# Designing a minibinder for gamma-glutamylcyclotransferase

The target is gamma-glutamylcyclotransferase from Gammaproteobacteria.

Target sequence: MTTYLYAAYGSNLHPTRLVRRVPSAKLIDTARVPGFDLHFHKRSVDGSAKCDIVAAAGEIHVAVFEILLKEKPLLDKVEGLGIGYDEMQIAVPGVGGCWAYKAIDSHIEPTLISYTWYKAMVLLGCEFHGFPDRYTQKVREVAHQRDQDEQRHQENSLLVEGMRNGT

Starting binder sequence: MLTEEQLKKLKVILEENAPIVLKIVEIIDELIKKGLNANTPEKREKAKEYVIKQMREEGVTDEKLLLILFEYSFDLAKEADQGN

The two are predicted to dock like this:
Amino acid sequence: MTTYLYAAYGSNLHPTRLVRRVPSAKLIDTARVPGFDLHFHKRSVDGSAKCDIVAAAGEIHVAVFEILLKEKPLLDKVEGLGIGYDEMQIAVPGVGGCWAYKAIDSHIEPTLISYTWYKAMVLLGCEFHGFPDRYTQKVREVAHQRDQDEQRHQENSLLVEGMRNGT
Amino acid sequence: MLTEEQLKKLKVILEENAPIVLKIVEIIDELIKKGLNANTPEKREKAKEYVIKQMREEGVTDEKLLLILFEYSFDLAKEADQGN
Repeated sequence: MTTYLYAAYGSNLHPTRLVRRVPSAKLIDTARVPGFDLHFHKRSVDGSAKCDIVAAAGEIHVAVFEILLKEKPLLDKVEGLGIGYDEMQIAVPGVGGCWAYKAIDSHIEPTLISYTWYKAMVLLGCEFHGFPDRYTQKVREVAHQRDQDEQRHQENSLLVEGMRNGT
Repeated sequence: MLTEEQLKKLKVILEENAPIVLKIVEIIDELIKKGLNANTPEKREKAKEYVIKQMREEGVTDEKLLLILFEYSFDLAKEADQGN
């Protein structure tokens, strides 16, 4: 079966979340990738900010997953490829070329604030992989707001609790 | 709560049927856009019946399989748009 490599830097860092989206996902490595900064500025249809990477003098940390190529359309659909995200290849040290999602310029909106549940998912991913404290602390310092849609808040809070408990 | 063995079986079923899952997700996405977000058990059951009917018309007739795939695909479709 043909596979591809996916480099996650946002809420898909945590295997519990990613495997729900694409069942074949298998964690194969983590890596520091220089030449990027992590931003919480991609506009979502839910009115909040999601993760993006921006070429810069800094670094990001990624989890690399191997996924069946036939499942790529599922992940692309979930991520809104061609709507709010585009895709790019990034060179991941020790691994090689990986697909990553990148916010389309029209969906970069730096004034938006991430929901508390979304930030929690990203933070749990960083903690799960043991990313350096300085990097993880930057995520902890990101502004966040409570999701005013009560049903969405409750559903995502349950997902966050499942990620904490390994479910 | 699924056992480890049951989870392995489910993953195999989902991997073997990825094209069907994608089609079901697309149907559910269209229903959500039309305002059927299936936020009640009644609305979810209506969505299920509609999806099963549509898939049977496309030649997928194994109802037990469709029920398994619907629940997974529905949860996946609801997570769409929640971000990278």

All structures and mutation effects here are computed predictions, not measurements.

## Step 1

What is the expected affinity change on mutating the binder's tyrosine 72 to leucine?

A decrease. Neither the starting design nor this third-helix variant has a reliable modelled position on the target, so contacts cannot explain why. Tyr72 stays.

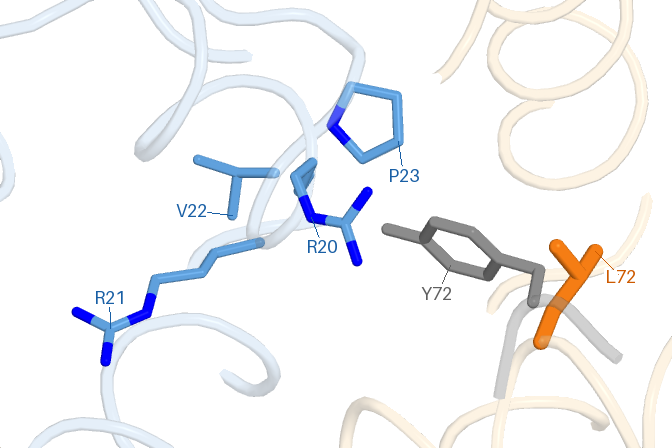
Tyrosine 72 to leucine near target Arg21 and Pro23, with the old side chain gray, the new one orange and target residues blue. The close-ups each come from a single predicted structure, whose polar contacts are dashed; some don't hold up in repeat predictions, and the text doesn't count them.

## Step 2

Is valine 21 to alanine predicted to weaken or strengthen association?

It strengthens it greatly. The binder now settles into a defined position, with Ala21 in its first helix grazing target Leu74. The smaller side chain may let that helix seat more closely. This becomes the best design so far.

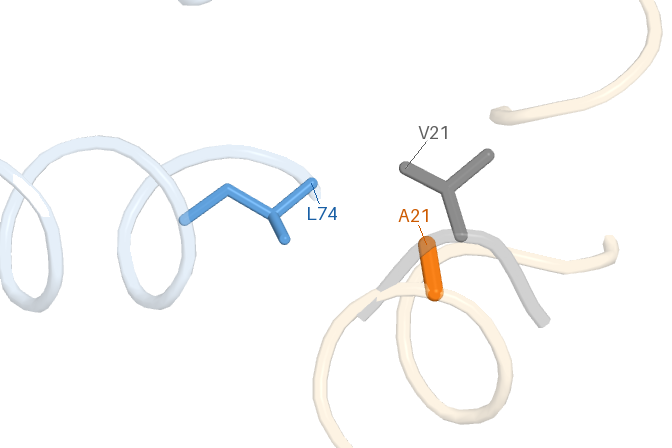
Valine 21 to alanine beside target Leu74.

## Step 3

If valine 25 to serine, aspartate 29 to glutamate and asparagine 84 to glutamate were made, would predicted binding suffer?

Yes, it would. Binder positions 25 and 29 keep their contact and salt bridge, respectively, with target Lys77. Terminal Glu84 trades a hydrogen bond to target Tyr9's side chain for bonds to Tyr6 and nearby backbone. These contacts reveal no clear culprit, and all three mutations are dropped.

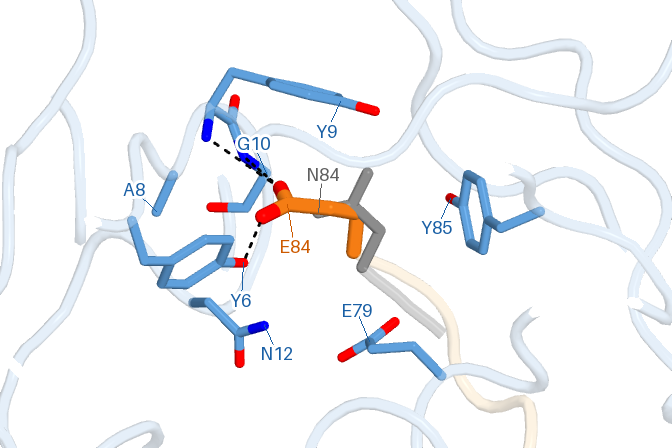
Asparagine 84 to glutamate among target Tyr6, Tyr9 and Tyr85.

## Step 4

Do glutamate 15 to alanine and lysine 78 to leucine compromise predicted recognition?

Yes, severely, and the binder loses its defined placement. Its Glu15 lay against target Met1, and its Lys78 formed a salt bridge with target Glu155. Leucine cannot pair with that charge, a plausible but unisolated cause. Neither mutation is kept.

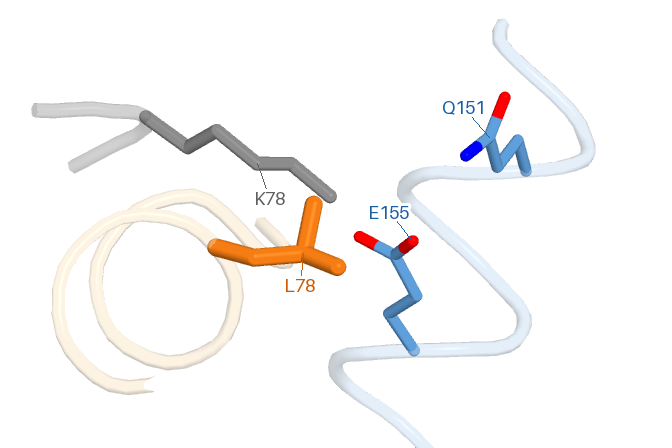
Lysine 78 to leucine near target Gln151 and Glu155, with the variant laid onto the earlier pose.

## Step 5

Are glycine 83 to aspartate and asparagine 84 to valine likely to hurt the interaction?

No, it probably stays about the same. In the binder's tail, Asp83 adds contact with target Lys50. Val84 loses the hydrogen bond to target Tyr9 but nestles among Tyr9, Cys51, Tyr85 and Tyr101, while binder Asp81 leaves target Val45. Gains and losses may cancel. The best design so far stands.

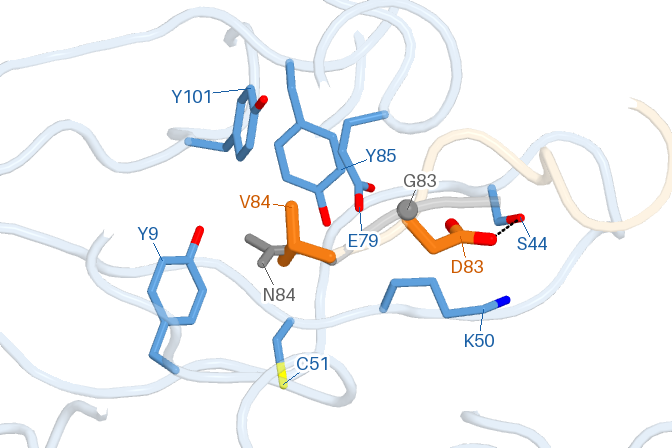
Glycine 83 to aspartate and asparagine 84 to valine near target Tyr9, Lys50 and Tyr85.

## Step 6

What affinity change is expected from leucine 22 to arginine, glutamate 79 to aspartate and aspartate 81 to arginine?

A large decrease, with no dependable bound arrangement. Binder Leu22 covered target Pro73, Leu74 and Lys77, Glu79 paired with target Arg21, and Asp81 touched target Val45. Putting charge on a greasy patch or shortening a salt-bridging side chain could each be costly. All are discarded.

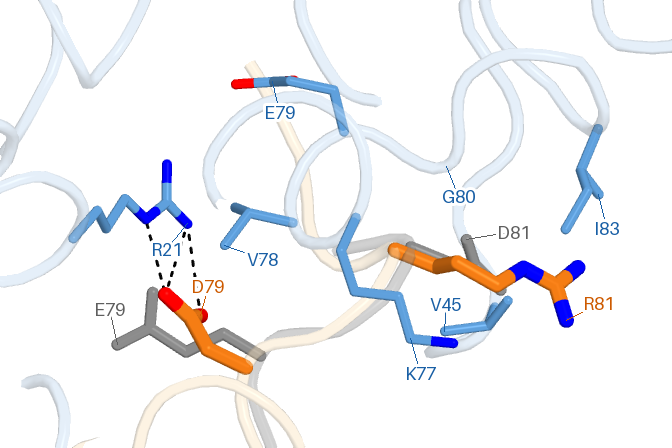
Glutamate 79 to aspartate and aspartate 81 to arginine near target Arg21, Val45 and Val78.

## Step 7

Do glutamate 15 to alanine, glutamate 26 to tyrosine and leucine 76 to tyrosine weaken or strengthen modelled association?

They weaken it sharply, leaving the binder's placement uncertain. Its Glu15 touched target Met1, Glu26 only brushed target Lys77, and Leu76 sat against target Arg21, Leu74 and Val78. Tyrosine may be too bulky for that last site, though the effects cannot be separated. None carries forward.

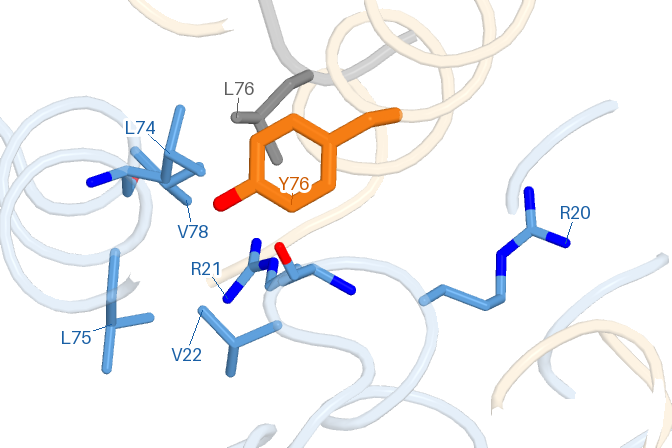
Leucine 76 to tyrosine near target Arg21, Leu74 and Val78, with the variant laid onto the earlier pose.

## Step 8

Would predicted binding suffer from aspartate 81 to glycine?

No, it would improve. Binder Gly81 gives up aspartate's contacts with target Val45 and Gly80, but keeps a backbone hydrogen bond to Val78 and adds one to Val45. Binder Gln82 gains a backbone bond to target Ser44. Glycine's flexibility probably helps the tail fit, and it is kept.

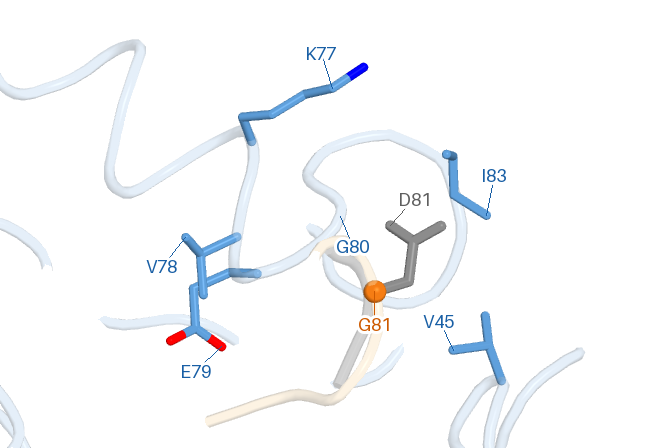
Aspartate 81 to glycine near target Val45, Val78 and Gly80.

## Step 9

Do alanine 21 to valine, aspartate 29 to glutamate and glycine 81 to valine compromise modelled recognition?

Yes, badly. The binder shifts, its Val21 pressing on target Leu74 and its Glu29 still pairing with target Lys77. Its Val81 loses glycine's backbone bonds, and its N-terminal region leaves target Arg20 and Pro23. This fits a preference for small residues at 21 and 81, without apportioning blame. All three are rejected.

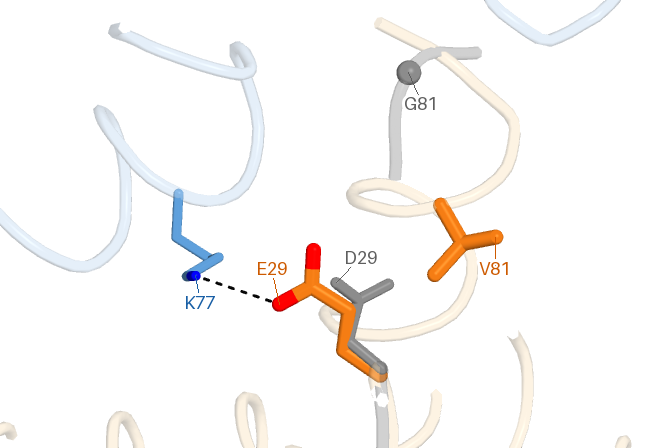
Glycine 81 to valine and aspartate 29 to glutamate, with target Lys77 drawn and the old binder laid onto the new pose.

## Step 10

Are alanine 80 to proline and asparagine 84 to leucine likely to hurt the interaction?

Yes, a large loss is predicted. Binder Pro80 loses alanine's light touches on target Lys77 and Val78, and Leu84 exchanges hydrogen bonds to target Tyr6 and Tyr9 for nonpolar contact. Since valine at 84 was tolerated in step 5, proline's rigidity or leucine's size may matter more than those bonds. Both are dropped.

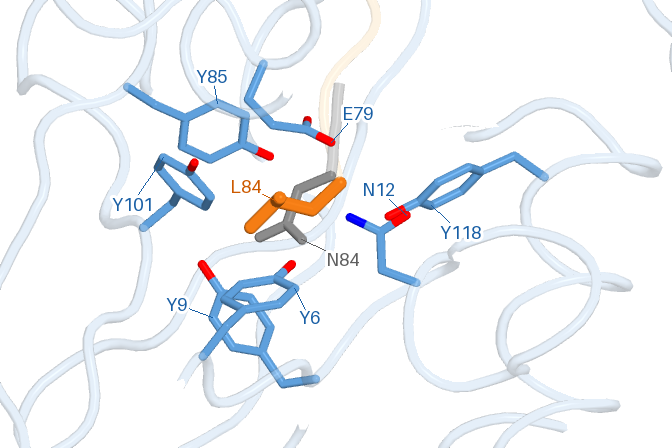
Asparagine 84 to leucine among target Tyr6, Tyr9, Tyr85 and Tyr101.

## Step 11

What is the expected affinity change for glutamate 26 to asparagine with aspartate 75 to glutamate?

An increase. Binder Asn26 hydrogen-bonds to target Lys77, where glutamate made no lasting contact, and binder Gln82 gains a backbone bond to target Val78. Binder position 75 stays clear of the target, so Asn26 seems the likelier contributor. Both join the best design so far.

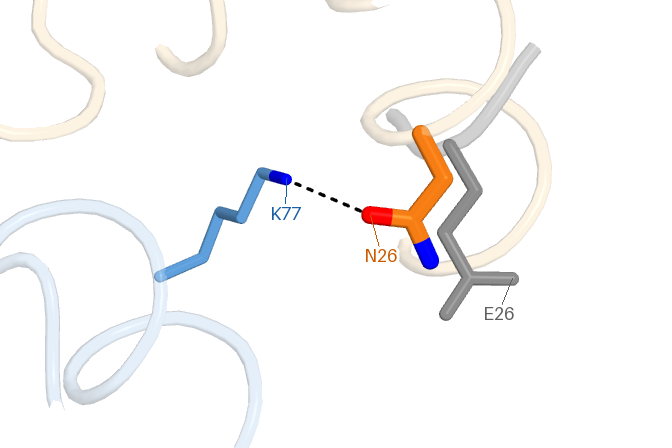
Glutamate 26 to asparagine beside target Lys77.

## Step 12

Does isoleucine 20 to valine weaken or strengthen predicted association?

It does neither. This first-helix binder position makes no sustained target contact with either side chain, which probably explains why trimming it matters little. Ile20 remains.

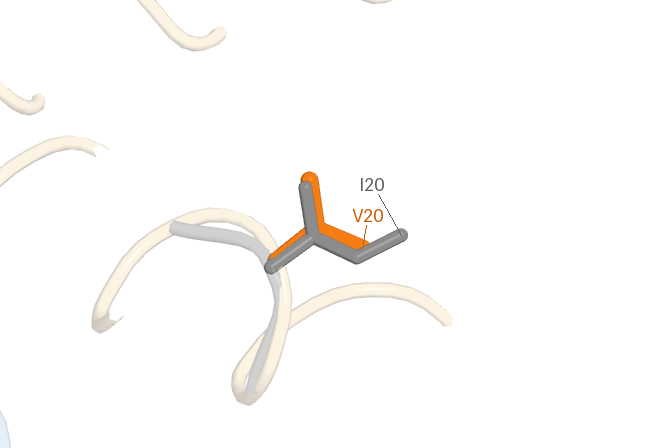
Isoleucine 20 to valine, with no target residue close enough to draw.

## Step 13

If tyrosine 72 to asparagine were made, would modelled binding suffer?

Yes, greatly. Binder Tyr72 rests on target Pro23 and Leu74 and hydrogen-bonds to the backbone of Arg21, whereas Asn72 merely skims target Arg20. Tyrosine's long ring and polar tip seem to matter together, consistent with leucine's decline in step 1. Tyr72 is retained.

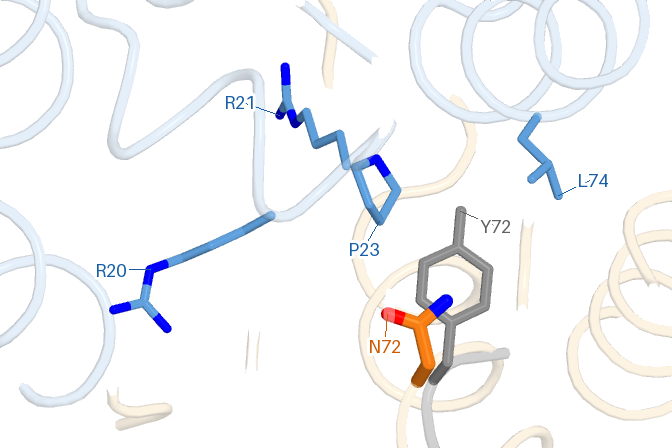
Tyrosine 72 to asparagine near target Arg20, Arg21, Pro23 and Leu74.

## Step 14

Do lysine 11 to alanine, glutamate 15 to lysine and isoleucine 24 to serine compromise predicted recognition?

No, it improves. Binder Ala11 keeps target Pro23 but releases Ser24, Lys15 preserves the contacts with target Met1 and Lys70, and binder position 24 stays off the interface. Elsewhere, binder Tyr72 leaves target Pro23, while binder Glu75 gains a salt bridge to target Arg20, which may explain the benefit. No single mutation can be credited, and all three are kept.

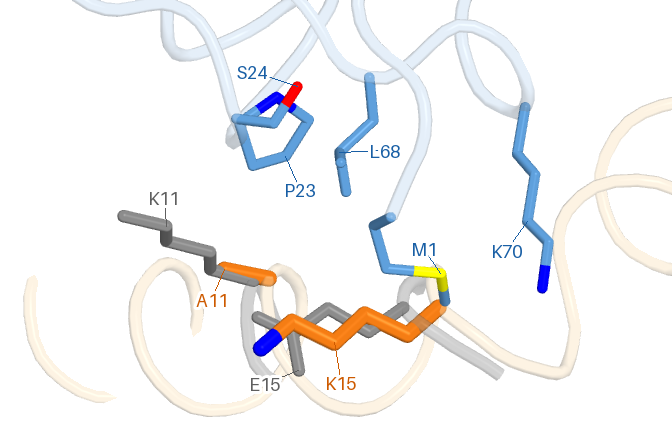
Lysine 11 to alanine and glutamate 15 to lysine near target Met1, Pro23 and Lys70.

## Step 15

Is asparagine 26 to glutamate likely to hurt the interaction?

Yes, it likely does. Binder position 26 loses its hydrogen bond to target Lys77, despite now carrying a complementary charge. The binder's Glu75 salt bridge and tail backbone bonds to target Lys77 and Val78 also disappear. This isolated reversal suggests that asparagine's fit matters more than charge here, so Asn26 stays.

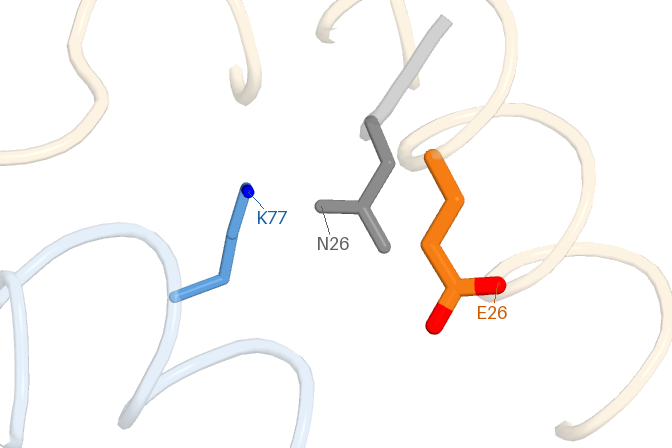
Asparagine 26 to glutamate beside target Lys77.

## Step 16

What affinity change is expected from alanine 38 to lysine with tyrosine 72 to arginine?

A large decrease. Binder Lys38 loses a faint loop contact with target Gln151. Binder Arg72 reaches target Pro23 and pairs with Glu71, but abandons the Arg21 backbone and Leu74, and binder Glu75 loses its salt bridge. Earlier substitutions make the missing tyrosine the main suspect. Neither mutation is adopted.

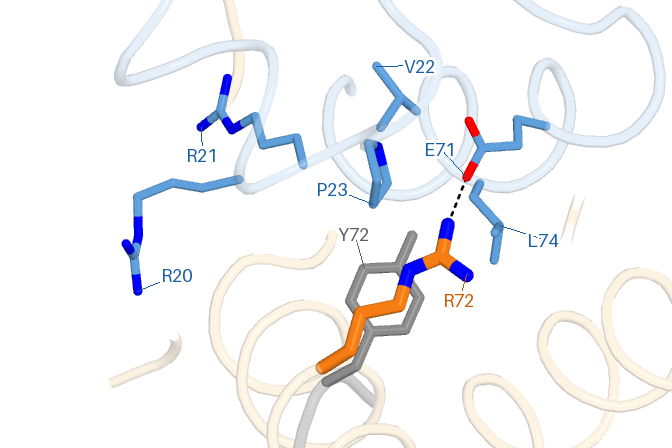
Tyrosine 72 to arginine near target Arg21, Pro23, Glu71 and Leu74.

## Step 17

Do alanine 38 to valine, threonine 40 to aspartate and phenylalanine 74 to valine weaken or strengthen modelled association?

They strengthen it. None of the new binder residues holds a target contact, and position 38 loses its light touch on target Gln151. The contacts do not explain the gain, which may arise within the binder's own fold. All three carry forward.

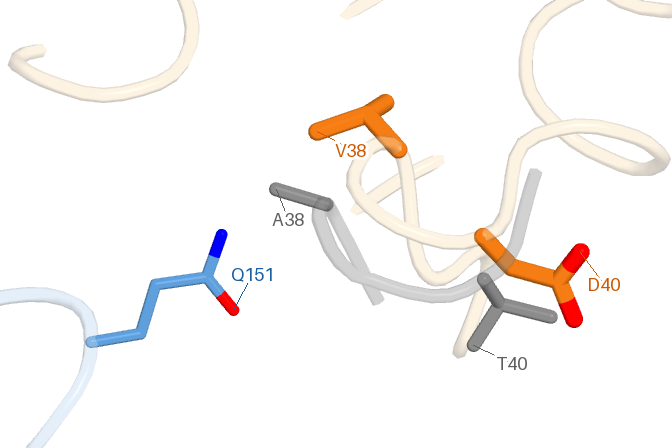
Alanine 38 to valine and threonine 40 to aspartate, with target Gln151 drawn.

## Step 18

Would predicted binding suffer from lysine 15 to alanine, glutamate 79 to lysine and alanine 80 to glutamine?

Yes, it would. Binder Ala15 loses target Met1, and Gln80 moves from target Lys77 to Val78. Binder Lys79 swaps salt bridges with target Arg17 and Arg21 for bonds to Glu155 and Asn156, and the tail's backbone bonds rearrange. The new pairings apparently fail to repay these losses, so all three are dropped.

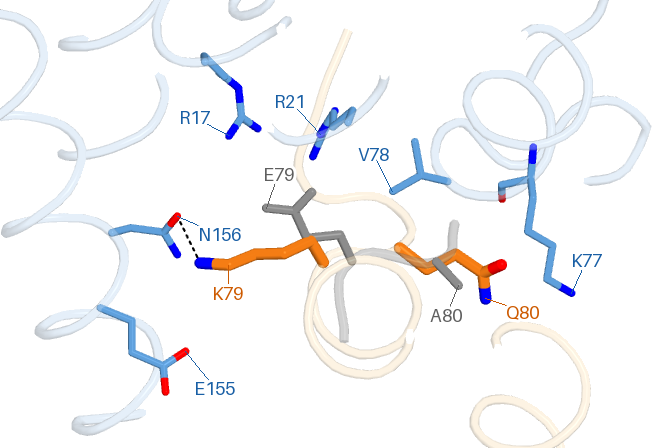
Glutamate 79 to lysine and alanine 80 to glutamine near target Arg17, Arg21, Val78 and Glu155.

## What the predictions favor

The best design overall comes from step 17. It has a confidently modelled interface and is predicted to bind far better than the start.

Final binder sequence: MLTEEQLKKLAVILKENAPIALKSVNIIDELIKKGLNVNDPEKREKAKEYVIKQMREEGVTDEKLLLILFEYSVELAKEAGQGN

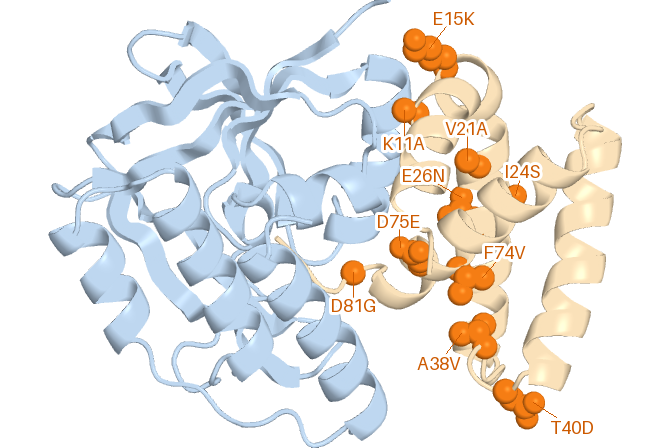
The final complex, with the target pale blue, the binder pale orange and side chains that differ from the start as orange spheres.

The predictions favor nonpolar cover for target Pro23, Pro73, Leu74 and Val78, supplied by binder Leu10, Leu14, Leu22 and Leu76. Single mutations give the firmest lessons: small alanine at binder position 21, asparagine at 26 facing target Lys77, tyrosine at 72 spanning target Arg21 and Leu74, and flexible glycine at 81.

Around these, the favored design pairs binder Asp29, Glu75 and Glu79 with target Lys77, Arg20 and Arg17/Arg21, respectively, and binder Lys78 with target Glu155. A long side chain at binder position 15 reaches target Met1, while binder Asn84 sits among the target's tyrosines.

The predictions argue against replacing binder Tyr72 or restoring glutamate at 26. Less certainly, because these mutations came in groups, they disfavor alanine at binder position 15, charge at 22, added bulk at 76 or 81, proline at 80, and disturbing the salt bridges at 78 and 79.